The target is profilin, a small actin-binding protein. The site lies mainly on the helices near the two ends of its chain and their adjoining loops, a surface rich in aromatic side chains. The binder is an antibody Fv.

Profilin sequence: MSWQDYVDKQLLGTKCVTKACIAGLDGAVWAKSDGFEVSKEEVAKLVAGFDNQDILTGSGVTLAGQRYIYLSGTDRVIRAKLGKVGVHCMKTTQAVVVSLYEDPIQPQQAASVVEKLGDYLVSCGY

Starting antibody: VH: EVQLVQSGAEVKKPGASVKVSCKASGYTFTKHELHWVRQAPGQGLEWIGYIAPQLDFTTYARKFQGRVTMTADTSTSTVYMELSSLRSEDTAVYYCARLARSKRQKDDYWGQGTLVTVSS VL: DVQVTQSPSSLSASVGDRVTITCRSSQSINSPPNIIYISWYLHKPGKAPQLLIYETSNRYSGVPDRFSGSGSGTDFTLTISSLQPEDFATYYCQQHSIFSVTFGQGTKVEIK

All structures and binding effects here are computed predictions, not experimental findings. Numbering is sequential along each chain. Antibody residues are marked heavy or light, and unmarked residues are profilin's.

What happens on changing light isoleucine 35 to tryptophan, in CDR-L1? The substitution is predicted to be harmless but no help, so the starting design remains the current lead. The indole keeps isoleucine's contacts with Gln94 and Tyr126, and the backbone hydrogen bond to Tyr126 survives. It also reaches Trp30, without evident benefit.

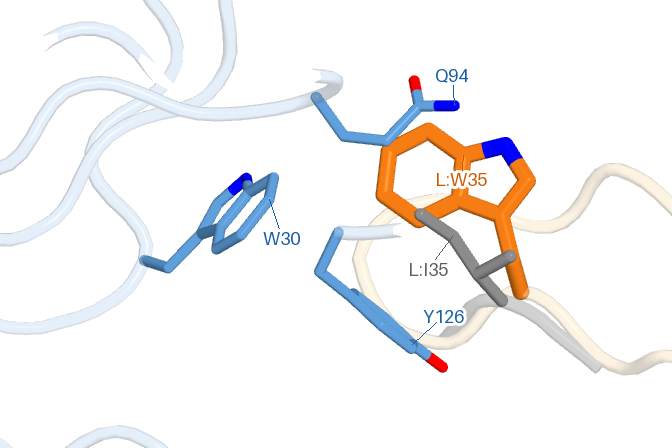
Light isoleucine 35 (gray) to tryptophan (orange), with profilin's Trp30, Gln94 and Tyr126 in blue. Dashes in these pictures mark polar contacts in a single prediction; the text goes by what most predictions agree on, which may be fewer bonds.

How does heavy phenylalanine 57 to tryptophan, in CDR-H2, fare? Its predicted effect is neutral, and it is not kept. Phenylalanine lies against Met1, Tyr6 and Tyr120. Tryptophan holds the first two and exchanges Tyr120 for Asp5, Lys9 and Gln10, apparently an even trade.

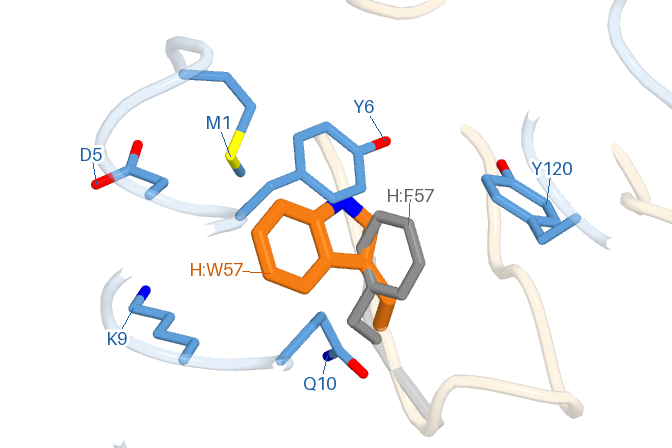
Heavy phenylalanine 57 to tryptophan, with Met1, Asp5, Tyr6, Lys9, Gln10 and Tyr120.

What about heavy phenylalanine 57 to arginine? This step is predicted to be very helpful and becomes the current lead. Arginine leaves Met1 and Tyr120, stays against Tyr6, forms a salt bridge with Asp5 and hydrogen bonds to Gln10. Nearby, heavy Tyr50 gains a hydrogen bond to Tyr6, and heavy Leu55 gains a backbone hydrogen bond to Gln10 and contact with Leu117. Three hydrogen bonds to profilin's last residues are lost. A long, flexible side chain may fit here better than a rigid ring.

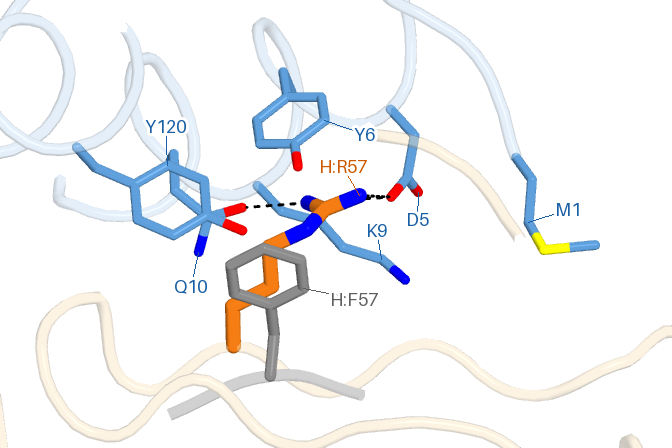
Heavy phenylalanine 57 to arginine, with Met1, Asp5, Tyr6, Gln10 and Tyr120.

What follows from changing heavy leucine 55 to histidine, in the same loop? It is predicted to be very harmful, and leucine stays. Leucine nestles among Gln10, Lys116, Leu117 and Tyr120, whereas histidine touches only Lys116. The backbone bond to Gln10, the Asp5 salt bridge and heavy Tyr50's bond to Tyr6 all disappear. A polar ring seems poorly matched to this largely nonpolar packing.

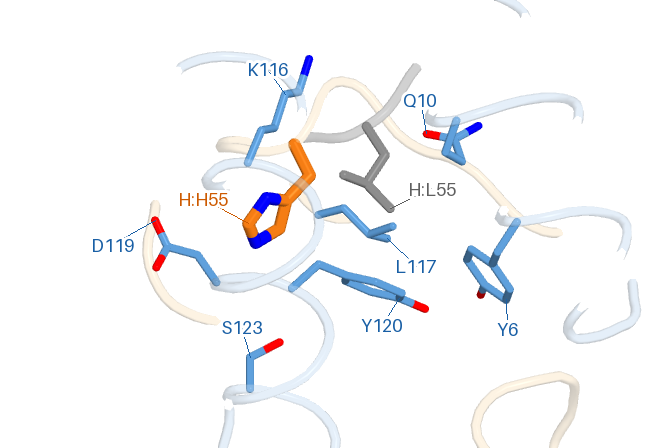
Heavy leucine 55 to histidine, with Gln10, Lys116, Leu117 and Tyr120.

In CDR-L3, what does light isoleucine 98 to phenylalanine do? The change is predicted to be harmless, with no gain, and is set aside. Isoleucine already meets Trp3, Tyr6, Cys124 and Tyr126. The ring adds Tyr120 and Leu121, while the backbone hydrogen bond moves from Tyr6 to Tyr126. Heavy Arg57 loses its bond to Gln10, which may offset the extra packing.

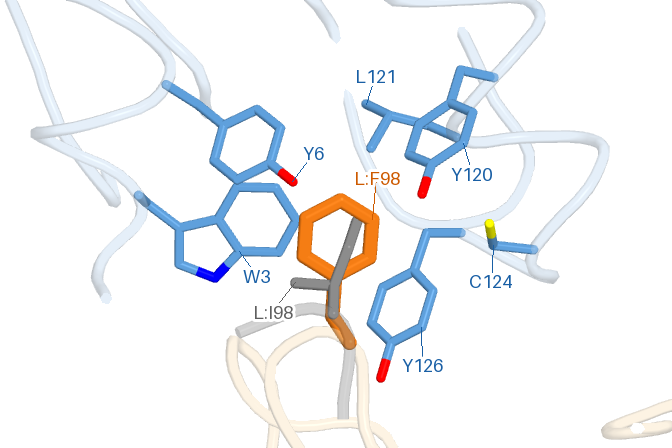
Light isoleucine 98 to phenylalanine, with Trp3, Tyr6, Tyr120, Leu121, Cys124 and Tyr126.

What if heavy arginine 57 to tryptophan is paired with light proline 33 to leucine, in CDR-L1? Together they are predicted to be harmful, and neither is kept. Tryptophan retains Tyr6 and the Gln10 hydrogen bond and adds Leu117 and Tyr120, but gives up the salt bridge. Heavy Leu55 loses its bond to Gln10 and its contact with Leu117. Light Leu33 keeps Trp30 and the backbone bond to Trp3, yet no longer rests against Trp3. This step cannot divide the cost between the substitutions.

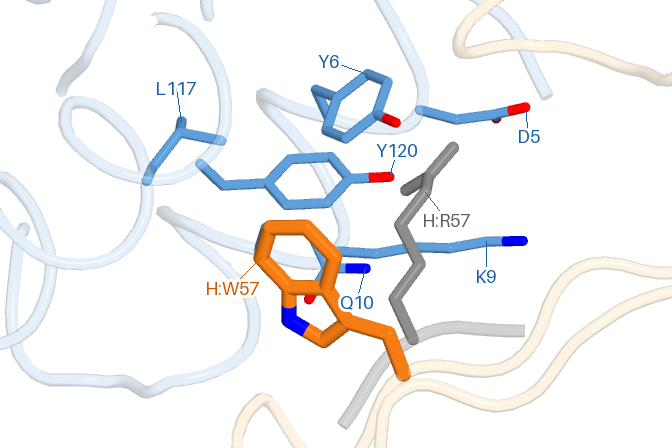
Heavy arginine 57 to tryptophan, with Asp5, Tyr6, Gln10, Leu117 and Tyr120.

How does the current lead respond to heavy leucine 55 to tryptophan? The predicted effect is harmful, so the lead is unchanged. The indole touches Gln10, Lys116 and Tyr120 but misses Leu117, and the backbone bond to Gln10 goes. So do the Asp5 salt bridge and heavy Tyr50's hydrogen bonds to Tyr6 and Tyr120, suggesting that the bulky ring displaces its neighbours.

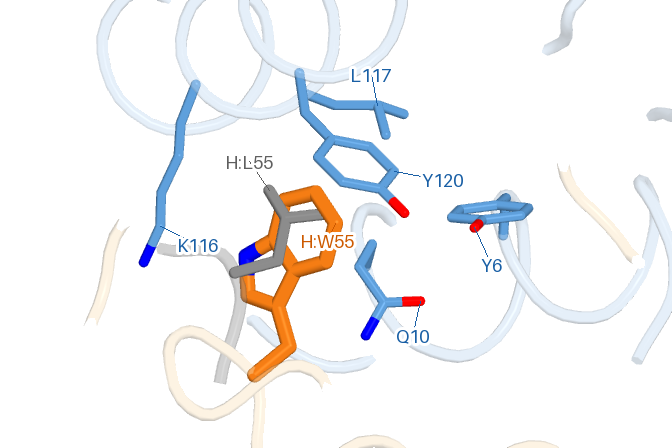
Heavy leucine 55 to tryptophan, with Tyr6, Gln10, Lys116, Leu117 and Tyr120.

And heavy leucine 55 to phenylalanine? This too is predicted to be harmful and is dropped. Phenylalanine reaches all four of leucine's partners, yet the same hydrogen bonds and salt bridge vanish as with tryptophan. Hydrophobicity alone appears insufficient, and leucine's compact, branched shape probably matters.

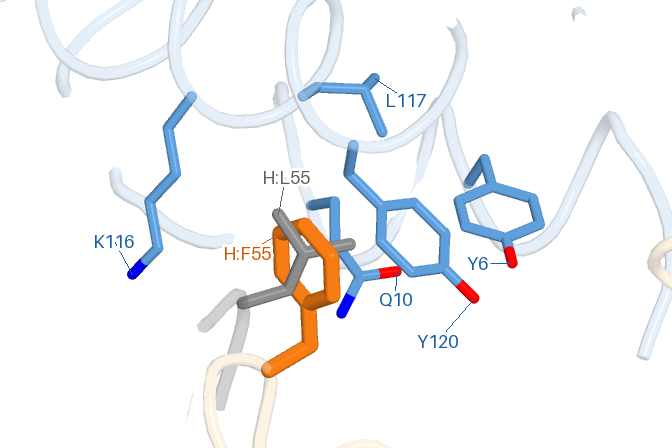
Heavy leucine 55 to phenylalanine, with Tyr6, Gln10, Lys116, Leu117 and Tyr120.

What comes of heavy arginine 57 to glutamate? Reversing the charge is predicted to be harmful, and arginine remains. Glutamate still hydrogen bonds to Gln10 and now touches Met1, but loses the salt bridge and the packing against Tyr6 and Gln10. Elsewhere, two hydrogen bonds to Tyr6 give way as bonds to the backbone of Cys124 and Gly125 return. A negative charge near Asp5 is plausibly unwelcome.

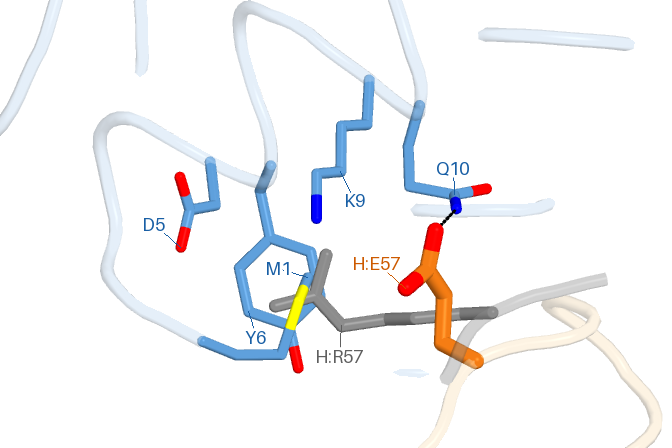
Heavy arginine 57 to glutamate, with Met1, Asp5, Tyr6 and Gln10.

What is the effect of light proline 33 to alanine? It is predicted to be helpful, and this variant takes over as the current lead. Alanine keeps the Trp30 contact and the backbone hydrogen bond to Trp3, while shedding proline's packing against Trp3. Nothing new forms, so the contacts do not explain the gain.

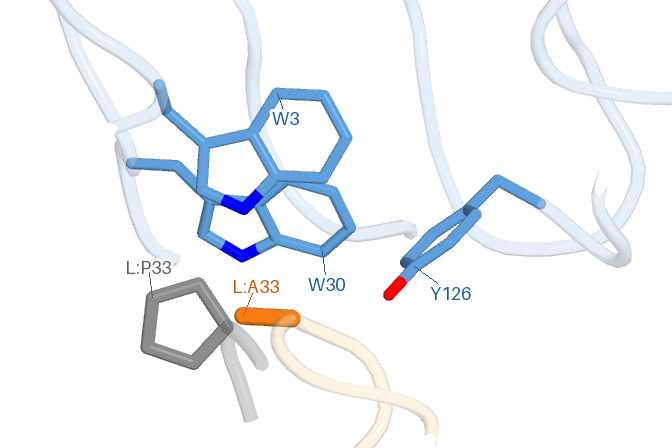
Light proline 33 to alanine, with Trp3, Trp30 and Tyr126.

Back in CDR-H2, how does heavy glutamine 54 to tryptophan compare? The prediction is neutral, and glutamine is retained. Where glutamine only grazes Lys116, tryptophan lies against both Lys116 and Tyr120. Heavy Leu55 loses Leu117, however, perhaps cancelling any advantage.

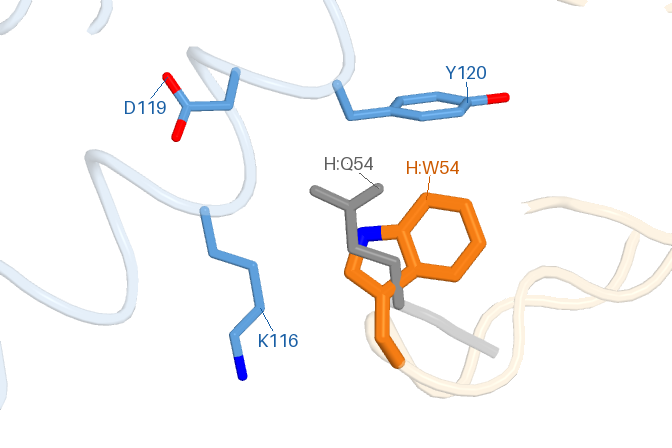
Heavy glutamine 54 to tryptophan, with Lys116, Asp119 and Tyr120.

Where does heavy arginine 57 to proline take the design? This substitution is predicted to be very harmful and is discarded. Arginine's salt bridge, along with its packing and hydrogen bonds at Tyr6 and Gln10, is replaced by contact with Met1 alone. Light Ile98 also loses its backbone bond to Tyr6. Proline is probably too short to span this surface, and may constrain the loop.

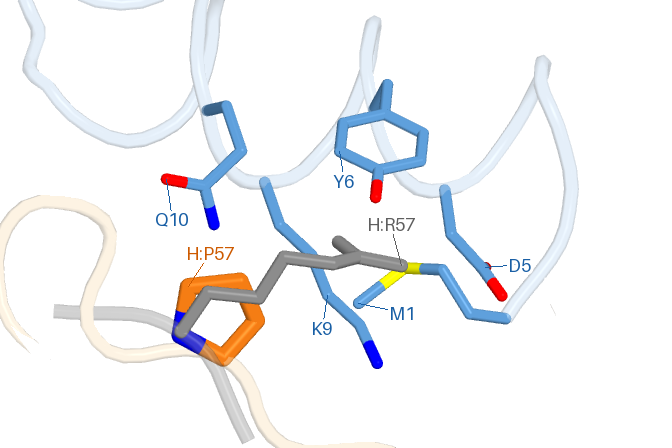
Heavy arginine 57 to proline, with Met1, Asp5, Tyr6 and Gln10.

What results from heavy arginine 57 to methionine together with light alanine 33 to proline? The pair is predicted to be helpful, and both enter the current lead. Methionine gives up arginine's polar bonds but lies across Met1, Tyr6, Gln10 and Tyr120, as suits a flexible, nonpolar chain. The restored light Pro33 rests against Trp3 again and adds a backbone hydrogen bond to Tyr126. Heavy Gln54 now meets Tyr120, and light Pro32 meets Trp30. This step alone credits neither substitution, but it suggests that the salt bridge is dispensable.

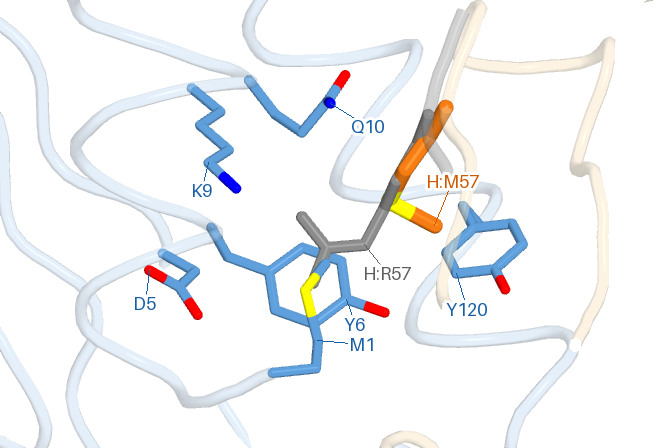
Heavy arginine 57 to methionine, with Met1, Asp5, Tyr6, Gln10 and Tyr120.

In CDR-H3, what about heavy arginine 104 to glutamine? It is predicted to be harmless without being useful, and is not carried forward. Arginine merely brushes Thr93, Val122, Ser123 and Gly125, and glutamine brushes Val122 and Ser123. Such marginal contact probably makes little use of the charge.

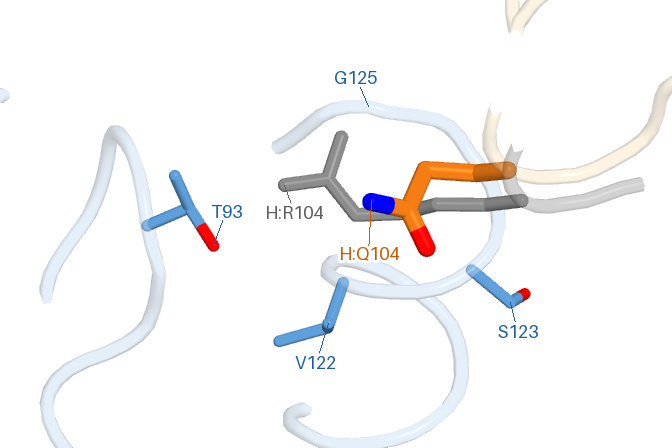
Heavy arginine 104 to glutamine, with Thr93, Val122, Ser123 and Gly125.

How do heavy leucine 55 to phenylalanine and light isoleucine 98 to valine fare together? The combination is predicted to be very harmful, and the current lead stands. Phenylalanine loses Lys116. The shorter valine keeps Tyr6 and Tyr126 but loses Trp3, Tyr120, Cys124 and the backbone bond to Tyr6. The antibody shifts on profilin, and heavy Gln54 and light Pro32 lose contacts. Heavy Phe55 is unfavourable by itself in an earlier lead, but valine is never tried alone, so its share is uncertain.

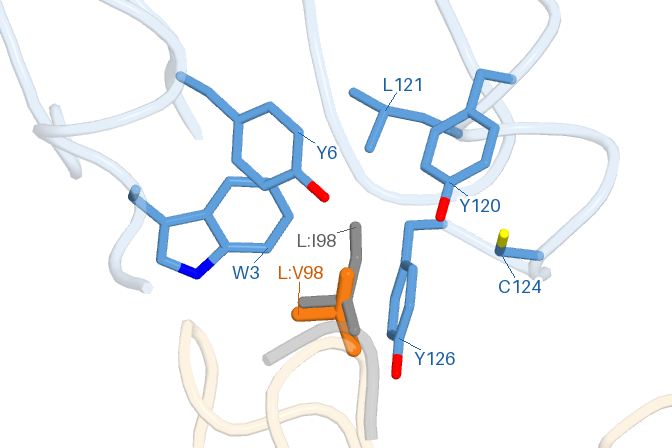
Light isoleucine 98 to valine, with Trp3, Tyr6, Tyr120, Cys124 and Tyr126.

The best design overall carries heavy Met57 and light Pro33: VH: EVQLVQSGAEVKKPGASVKVSCKASGYTFTKHELHWVRQAPGQGLEWIGYIAPQLDMTTYARKFQGRVTMTADTSTSTVYMELSSLRSEDTAVYYCARLARSKRQKDDYWGQGTLVTVSS VL: DVQVTQSPSSLSASVGDRVTITCRSSQSINSPPNIIYISWYLHKPGKAPQLLIYETSNRYSGVPDRFSGSGSGTDFTLTISSLQPEDFATYYCQQHSIFSVTFGQGTKVEIK

Because light 33 has returned to proline, this design differs from the start only by heavy phenylalanine 57 to methionine. That comparison isolates the substitution, which is predicted to be very helpful.

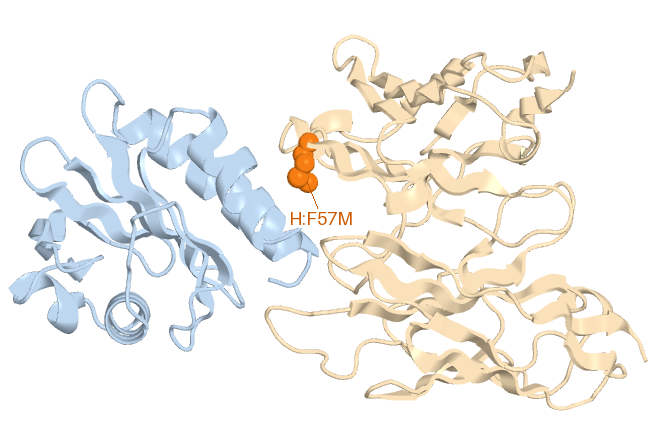
The final complex, with profilin pale blue, the antibody pale orange and the changed side chain, heavy Met57, as orange spheres.

What, then, does profilin want from a binder? The predictions favor a CDR-H2 that bridges the two helices. Heavy 57 does best with a long, flexible side chain, methionine first and then arginine, and heavy 55 with leucine against Gln10, Lys116, Leu117 and Tyr120. Heavy Glu33 and heavy Tyr50 hydrogen bond to Tyr120, and light Phe99 covers profilin's first residues, though none of these is varied.

The light chain supplies nonpolar packing and backbone hydrogen bonds around Trp3, Tyr6, Trp30 and Tyr126. Light 98 accepts isoleucine or phenylalanine. Light 33 suits a compact residue, with alanine ahead of proline alongside heavy Arg57 and untested alongside heavy Met57. Extra bulk at light 35 or heavy 54 brings no predicted gain. The predictions argue against aromatic rings at heavy 55, against aromatic rings, glutamate and especially proline at heavy 57, and against pairing heavy Phe55 with light Val98.